# Fitting an antibody to an acidic helical surface

How does a binder hold on to a surface that mixes negative charges with exposed rings? Carboxylates need hydrogen-bond donors or positive partners to make up for lost water, while tryptophan and histidine offer flat faces to pack against. Two helices of our target, a bacterial protein of the glyoxalase/bleomycin resistance/extradiol dioxygenase family, pose both problems.

The target sequence, possibly one domain of the protein: MKPQSILETVLYANSIDEAVWFYHEVLGLDMPAGQSNLMTLFRIDANQVLLIFDPKISDQPGRGVPSHGARGPGHIGLGIQLSDYQAWLDRLSEHGIAIEKEIEWERSYLAKSIYFRDPSGNSVELITTDIWK

The starting antibody Fv: VH: EVQLQESGPSLVKPSQTLSLTCSVTGDSKSIYRWSWIRKFPGNKLEYMGYIDQDGSTYYHPSLKSRISITRDTSKNQYYLQLNSVTTEDTATYYCASSNLRVWGAGTTVTVSS VL: DIVLTQSPATLSVTPGDSVSLSCRASQSVFNVLHWYQQKSHESPRLLIKYASQSLSGIPSRFSGSGSGTDFTLSINSVETEDFGMYFCQQSFKFPWTFGGGTKLEIK

Folding the sequences together gives this model.
Amino acid sequence: MKPQSILETVLYANSIDEAVWFYHEVLGLDMPAGQSNLMTLFRIDANQVLLIFDPKISDQPGRGVPSHGARGPGHIGLGIQLSDYQAWLDRLSEHGIAIEKEIEWERSYLAKSIYFRDPSGNSVELITTDIWK
Amino acid sequence: EVQLQESGPSLVKPSQTLSLTCSVTGDSKSIYRWSWIRKFPGNKLEYMGYIDQDGSTYYHPSLKSRISITRDTSKNQYYLQLNSVTTEDTATYYCASSNLRVWGAGTTVTVSS
Amino acid sequence: DIVLTQSPATLSVTPGDSVSLSCRASQSVFNVLHWYQQKSHESPRLLIKYASQSLSGIPSRFSGSGSGTDFTLSINSVETEDFGMYFCQQSFKFPWTFGGGTKLEIK
Repeated sequence: MKPQSILETVLYANSIDEAVWFYHEVLGLDMPAGQSNLMTLFRIDANQVLLIFDPKISDQPGRGVPSHGARGPGHIGLGIQLSDYQAWLDRLSEHGIAIEKEIEWERSYLAKSIYFRDPSGNSVELITTDIWK
Repeated sequence: EVQLQESGPSLVKPSQTLSLTCSVTGDSKSIYRWSWIRKFPGNKLEYMGYIDQDGSTYYHPSLKSRISITRDTSKNQYYLQLNSVTTEDTATYYCASSNLRVWGAGTTVTVSS
Repeated sequence: DIVLTQSPATLSVTPGDSVSLSCRASQSVFNVLHWYQQKSHESPRLLIKYASQSLSGIPSRFSGSGSGTDFTLSINSVETEDFGMYFCQQSFKFPWTFGGGTKLEIK
């Protein structure tokens, strides 16, 4: 018996408003239905969510759920289609996002990544979806 | 390169519906959002709303009860409908690409009896 | 709504002067602020994106600075074709809003 999938991925942010701008406006994730000073939620697909927390609030004792709040840059990899690779570079440039690195992976087929930072310094990677097959 | 052009009536009577069309020509492959903006007499600009590539819309809260933005992707056309207009809706109306980088030429609409 | 306040409302200059136009936001928009020029009978033209980023086809005499709530558009050595309206616009938070504009006119 083992867990079937990853349901929640968490990143921490200095400002929830700034994270909403980045993940919605820059990366095109659906606008969250609501947000609070504590957190916001982006649906990635039917069963997977990206949660963004302010660690200054989420790490406080006495919450209805156990506390958490990492500091320092996190990392997330988000899948893209190879055919959209150049369009993503153009979109990031249009939004003023500096590219930190591009990597072409050693595979029997073309697989590539784009690395950049969200406003809180988290490392964000757009990676072609077949990399882990 | 991409070009946007607004078209529609220049005069609309109060209480009627204002309908405008944004026609898009040229290479629009990188455009994922189409916006409507208007400029009132006196140089005040208002962002009215958008429709994006998946059909989702956003409307300015002050217009939400009477605005509709729609599209026909087969014609590469985007439509603004504003119901129940008043003289306060007299403005020059623009459509614009994602992030308001490319604007149409604008069309002036007067709301008058 | 985020209010953008531009000053001065009108700026009268002689060609060759260097000028600065101000935009103040009612709350932080980080660097998500843009500058447009609109000449008489023309549509707006994007000059500067994300506070300070230049664009292809825009003369180098235009530059932007600032972050948070205070932003400046600078024009080094104004030319006669630069007269018109200048607007700031924030795209940080909906509704997106524009400043009231600064009119740059010949003295």

Binder residues are marked HC (heavy chain) or LC (light chain), and unmarked residues are the target's. Numbering is sequential along each chain. Nothing here is measured: the structures are predictions, and every effect on binding reflects how a model judges the interface.

One helix presents Asp17, Glu18, Trp21, His24 and Glu25, and the other Asp90, Arg91, Ser93, Glu94 and His95. Each variant is built on the running best and compared with it, beginning with the starting design.

## Around His95 and the neighboring loop

What happens with HC S98E + N99D and LC Y50K? The calculation strongly disfavors this variant and cannot place it confidently on the target. In the starting design, LC Tyr50 packs against Trp21, His95 and Gly96, and both it and HC Asn99 hydrogen-bond to His95. Lysine lacks that broad ring, and the two new acids in CDR-H3 would sit near Glu94. Either change could be responsible.

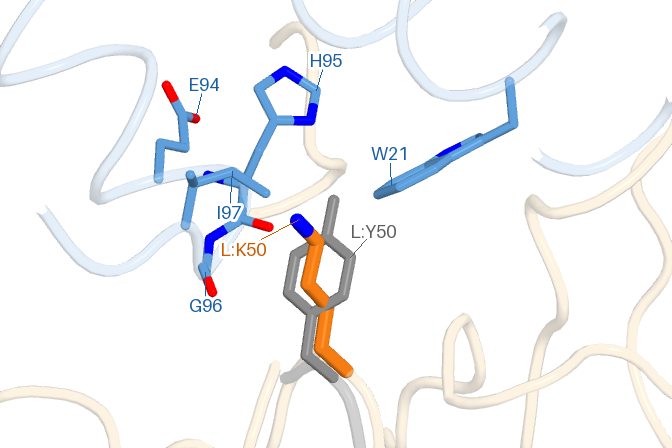
LC Y50K, laid onto the earlier pose near Trp21, His95 and Gly96, with the old side chain gray, the new one orange and target residues blue. In every panel, a dashed line is a polar contact in that particular model; some don't hold up in repeat predictions, and the text doesn't count them.

How does LC K49Y + Y50L + F92Y fare? Predicted affinity is much lower. LC Leu50 keeps only the packing on His95, and LC Tyr49 loses the lysine's hydrogen bond to the Ser93 backbone. LC Tyr92 adds a bond to the Glu18 backbone, but HC Tyr32 and LC Gln53 lose theirs to His95 and Gly96. A thinner hold on this end of the site probably outweighs the gains.

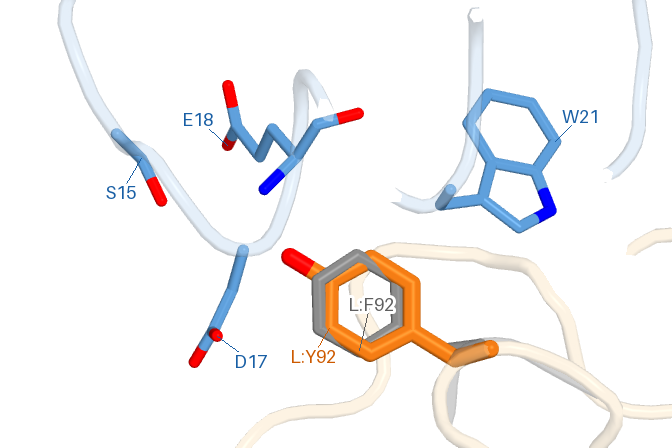
LC F92Y beside Asp17, Glu18 and Trp21.

What about HC D54I + S98T with LC Q53N? The calculation disfavors it. HC Ile54 removes a negative charge near Asp30 but finds no steady contact, and HC Thr98, like the serine, only grazes Glu94. LC Asn53, one carbon shorter than glutamine, no longer reaches Gly96, and the LC Lys49 bond to Ser93 also goes. Those losses may explain the drop.

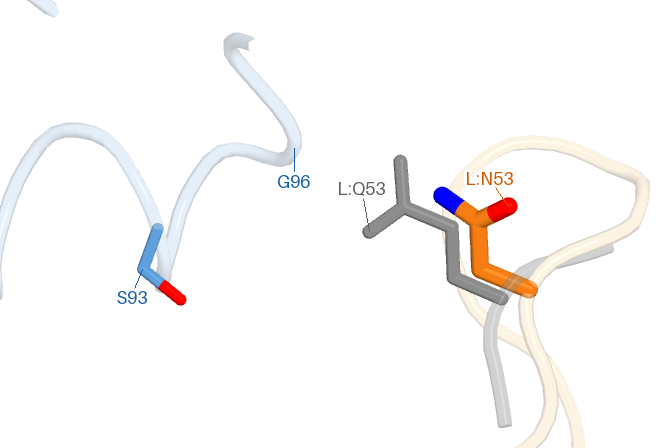
LC Q53N near Ser93 and Gly96.

## Across the two helices

Where does HC Y32E with LC F30H + K93H lead? Predicted affinity falls sharply, and no reliable pose emerges. HC Tyr32 in CDR-H1 normally packs on Arg91 and bonds to His95, LC Phe30 in CDR-L1 rests on Glu18, and LC Lys93 in CDR-L3 pairs with Asp17. The edits disturb both helices' partners at once, and plausibly make the binder too negative for this surface.

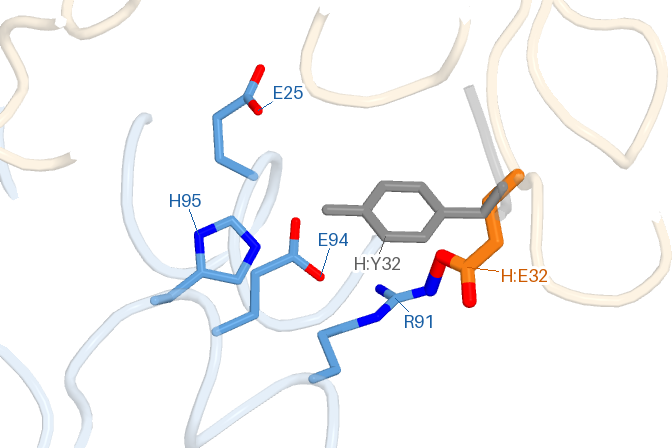
HC Y32E among Glu25, Arg91, Glu94 and His95.

What comes of HC D54I with LC F30Y + F92L? This variant is disfavored. LC Tyr30 extends its packing to Trp21 and Pro119, while the smaller LC Leu92 gives up Asp17, and HC Ile54 again has no steady partner. Farther away, HC Tyr32 and HC Asn99 both lose their bonds to His95. The cost may lie in that rearrangement.

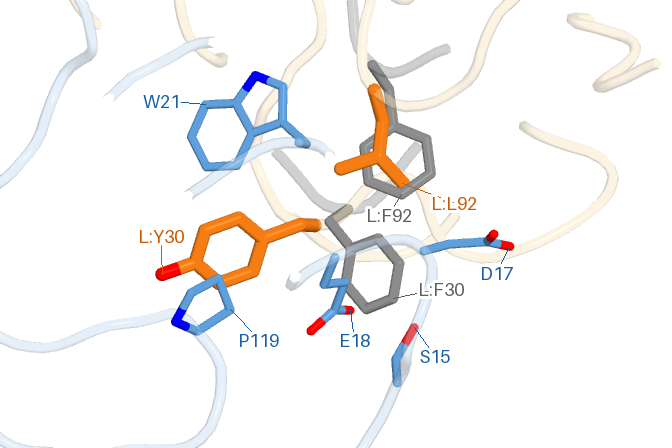
LC F92L + F30Y with Asp17, Glu18, Trp21 and Pro119.

How does the model treat HC Y50R with LC F92Y + F94A? Predicted affinity is about the same, so the starting design remains the running best. HC Tyr50 in CDR-H2 only brushes His24, whereas arginine forms a salt bridge with Glu25. LC Tyr92 again bonds to the Glu18 backbone, but LC Ala94 loses the ring's packing on Glu25. The gains and the loss may cancel.

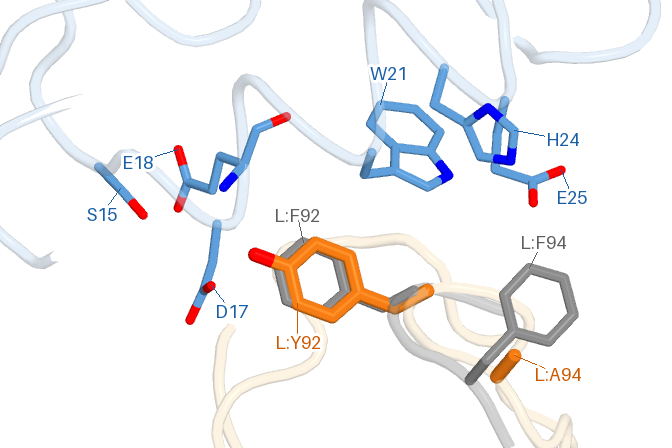
LC F92Y + F94A along Asp17, Glu18, Trp21, His24 and Glu25.

What follows from HC Y32F + R33H and LC F30L? The calculation disfavors it by a wide margin. HC Phe32 still packs on Arg91 but has no hydroxyl for His95, and LC Leu30 keeps the contact with Glu18. Histidine, shorter than arginine and mostly uncharged, gives up the salt bridge from HC position 33 to Glu25. HC Asn99 and LC Tyr50 also stop bonding to His95, so polar contacts fail on both helices.

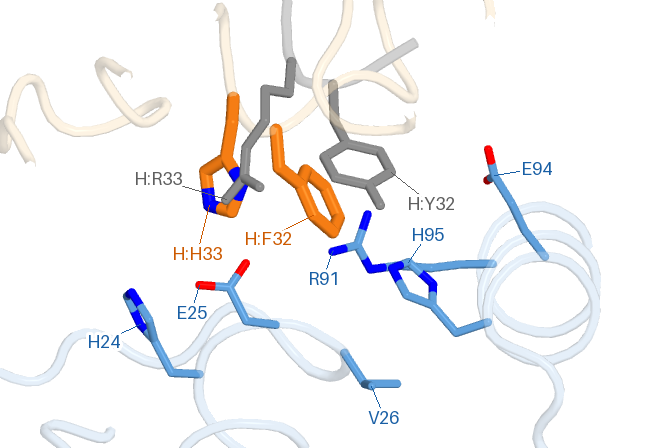
HC Y32F + R33H near Glu25, Arg91 and His95.

And HC R33N with LC F30G + S91D? Predicted affinity is far lower, and the binder's placement is uncertain. Asparagine cannot form a salt bridge to Glu25, glycine has no side chain to lay on Glu18, and LC Asp91 brings a charge next to Trp21. Any of these could contribute.

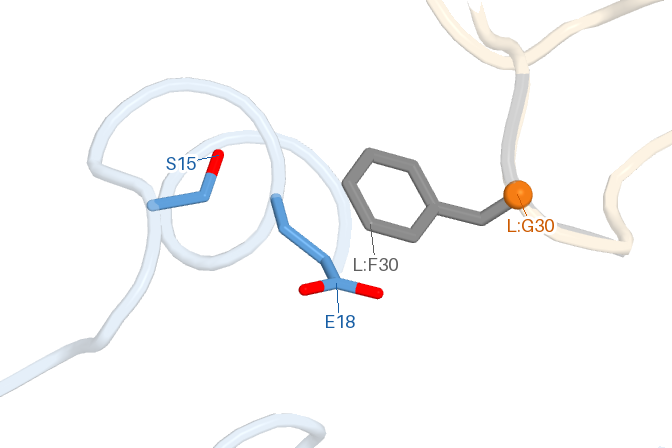
LC F30G, laid onto the earlier pose beside Ser15 and Glu18.

## CDR-L3 and CDR-H3

What do HC S30N + R101K and LC F94Y do? The calculation favors this variant, which becomes the running best with all three edits. HC Asn30 bonds to Asp90, where serine had no steady contact, and HC Lys101 forms a salt bridge with Glu94, which arginine only skimmed. LC Tyr94 packs on His24 and hydrogen-bonds to His24 and Glu25, which phenylalanine cannot do. LC Tyr50 loses its bond to His95, but each edit gains a polar partner, and they may share the credit.

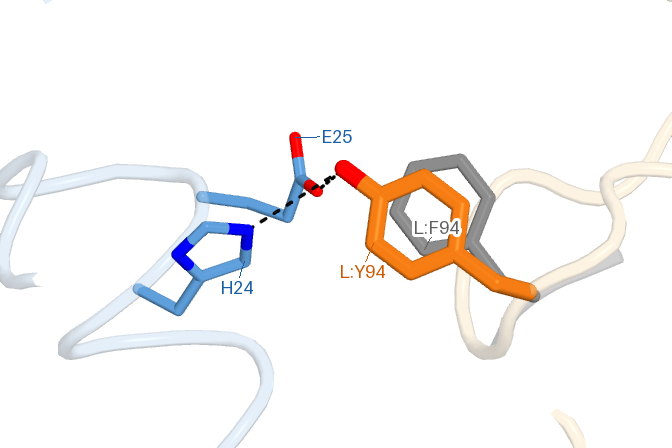
LC F94Y next to His24 and Glu25.

How do HC D52S + N99L and LC V32A compare? Predicted affinity is higher, and this variant is carried forward as the running best. HC Leu99 trades a hydrogen bond for packing across Glu94 and His95, and LC Tyr50 regains its bond to His95. LC Ala32 makes less contact with Trp21 than valine, while the LC Ser91 backbone now bonds to that ring. HC position 52 has no steady contact either way, and the HC Lys101 salt bridge disappears. A closer fit around the two target rings is one plausible explanation.

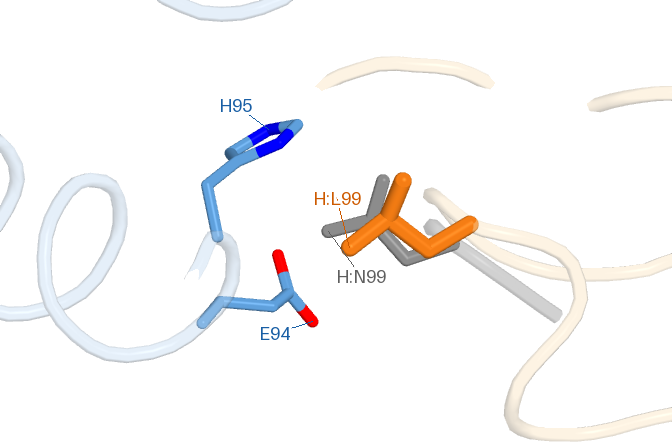
HC N99L against Glu94 and His95.

## Around Trp21 and Glu25

What is the effect of HC Q53D with LC A32V + S91G? The calculation sees little difference, and the running best stays. LC Val32 packs on Trp21 again, but LC Gly91 lacks the backbone bond, and LC Phe30 leaves Trp21 and Pro119. HC Asp53 only just reaches Arg91, while HC Lys101 and LC Lys49 pair with Glu94. These exchanges appear to balance.

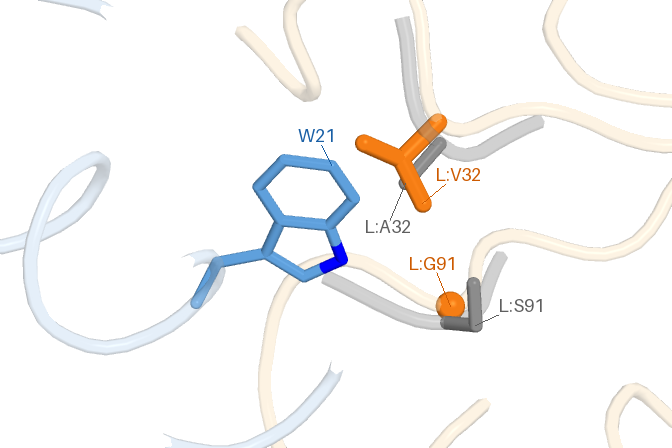
LC S91G + A32V beside Trp21.

What if HC R33K accompanies LC A32V + S91G instead? Predicted affinity is essentially unchanged, and the edits are not kept. The light chain makes much the same trade around Trp21. HC Lys33 preserves the salt bridge to Glu25, suggesting that either long, positive side chain can serve here.

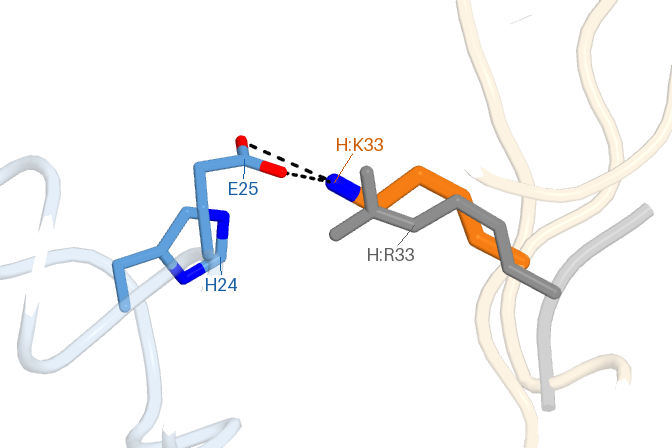
HC R33K near His24 and Glu25.

How does HC Y32H + R33H + L99Y turn out? It is heavily disfavored, with no dependable pose. The edits remove the positive partner of Glu25 and alter two residues that touch His95. Tyrosine might also be too bulky for the space leucine fills, though the causes cannot be separated.

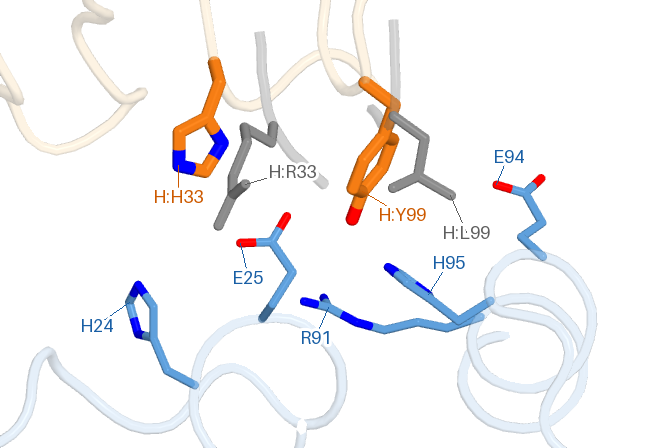
HC L99Y + R33H with Glu25, Glu94 and His95.

## The rim and the aromatic contacts

What happens with HC N30D + S98N and LC N31D? Predicted affinity drops steeply, and the model finds no convincing placement. HC Asn30 bonds to Asp90, so an aspartate there would set one carboxylate against another. The other two positions only graze Glu94 and Trp21. Repulsion from the added acids is a reasonable inference.

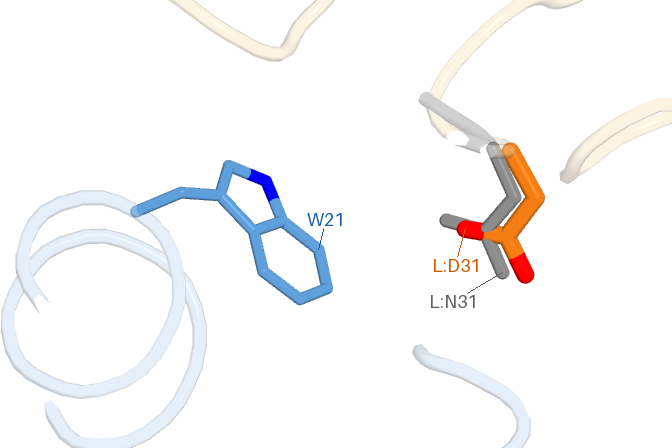
LC N31D, laid onto the earlier pose near Trp21.

What of HC R33I + Y50A with LC S91N? The calculation disfavors the combination. HC Ile33 loses the salt bridge to Glu25, and HC Ala50 loses the hydrogen bond that tyrosine makes to His24 in the running best. LC Asn91 retains the bond to Trp21, which uses the backbone, so the heavy-chain losses are the likelier cause.

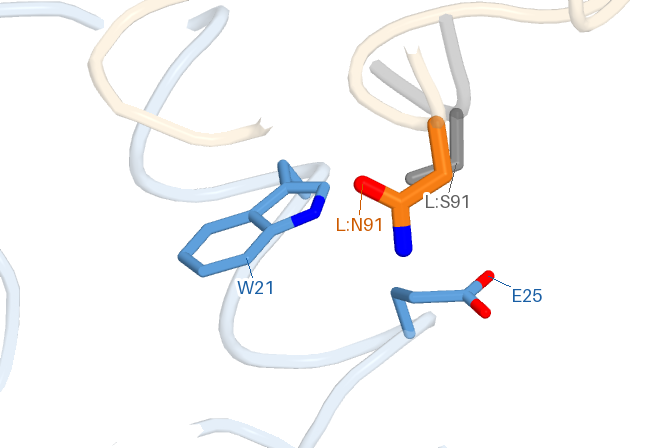
LC S91N beside Trp21 and Glu25.

Where does LC F30W + Y50T + W96K land? Predicted affinity is much lower. LC Lys96 gains a salt bridge to Glu25, and LC Trp30 keeps Trp21 and Pro119 while losing Glu18. LC Thr50 is too short to span Trp21 and His95, and scarcely touches the latter. The added ion pair seems unable to make up for the lost packing.

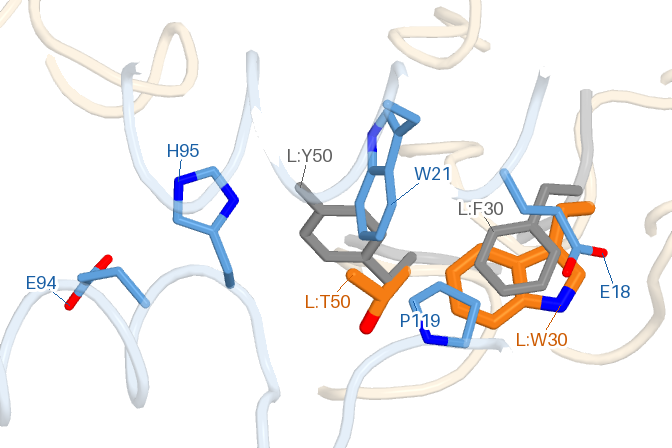
LC F30W + Y50T among Glu18, Trp21, His95 and Pro119.

What results from HC Y32L with LC K49L + F92G? Predicted affinity holds about level, and the running best is retained. HC Leu32 gives up the His95 bond and most contact with Arg91, LC Leu49 loses a bond to the Glu94 backbone, and LC Gly92 sheds the packing on Asp17, Glu18 and Trp21. HC Arg33 gains contacts with His24, but the contacts do not fully explain why so much loss is tolerated.

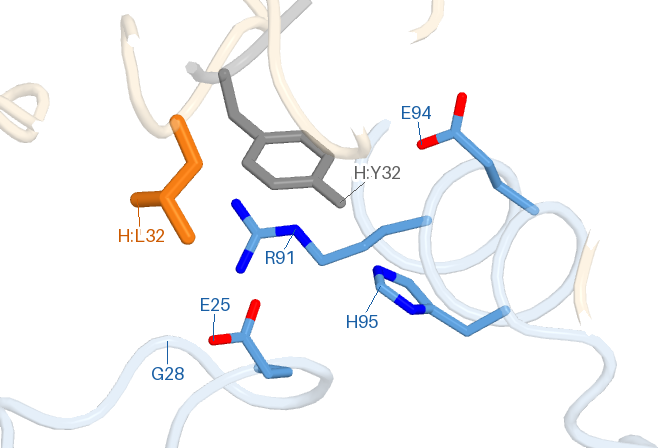
HC Y32L near Gly28, Arg91 and His95.

## What the target asks of a binder

The overall best design carries HC S30N + D52S + N99L + R101K and LC V32A + F94Y. Its predicted affinity is far higher than that of the start, and its interface is modelled with confidence.

Its sequence: VH: EVQLQESGPSLVKPSQTLSLTCSVTGDSKNIYRWSWIRKFPGNKLEYMGYISQDGSTYYHPSLKSRISITRDTSKNQYYLQLNSVTTEDTATYYCASSLLKVWGAGTTVTVSS VL: DIVLTQSPATLSVTPGDSVSLSCRASQSVFNALHWYQQKSHESPRLLIKYASQSLSGIPSRFSGSGSGTDFTLSINSVETEDFGMYFCQQSFKYPWTFGGGTKLEIK

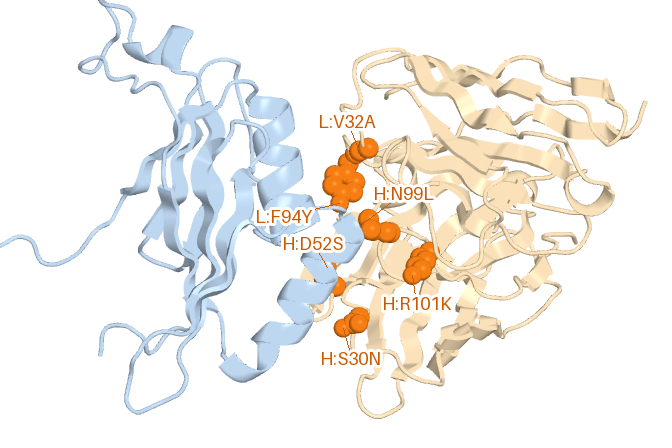
The final complex, with the target pale blue, the binder pale orange and side chains that differ from the start as orange spheres.

Because edits always come in groups, lessons about single positions are inferences. The predictions most consistently favor a tyrosine at LC 50, spanning Trp21 and His95, and a long positive side chain at HC 33, paired with Glu25. Every variant lacking either has lower predicted affinity. The same holds for replacing LC Phe30, which packs on Glu18, Trp21 and Pro119, although other edits could account for those results.

Around this core, the favored design uses tyrosine at LC 94 to bond with His24 and Glu25, leucine at HC 99 to cover Glu94 and His95, and a neutral amide at HC 30 for Asp90. It keeps LC Lys93 opposite Asp17. HC Tyr32 and LC Phe92 make visible contacts yet appear replaceable in at least one combination.

The predictions argue against new acids facing the target's carboxylates, as at HC 30, 98 and 99, and against giving up the ring at LC 50 for a salt bridge elsewhere. They favor a binder that covers Trp21 and His95 and meets the surrounding acids with positive or neutral hydrogen-bond donors.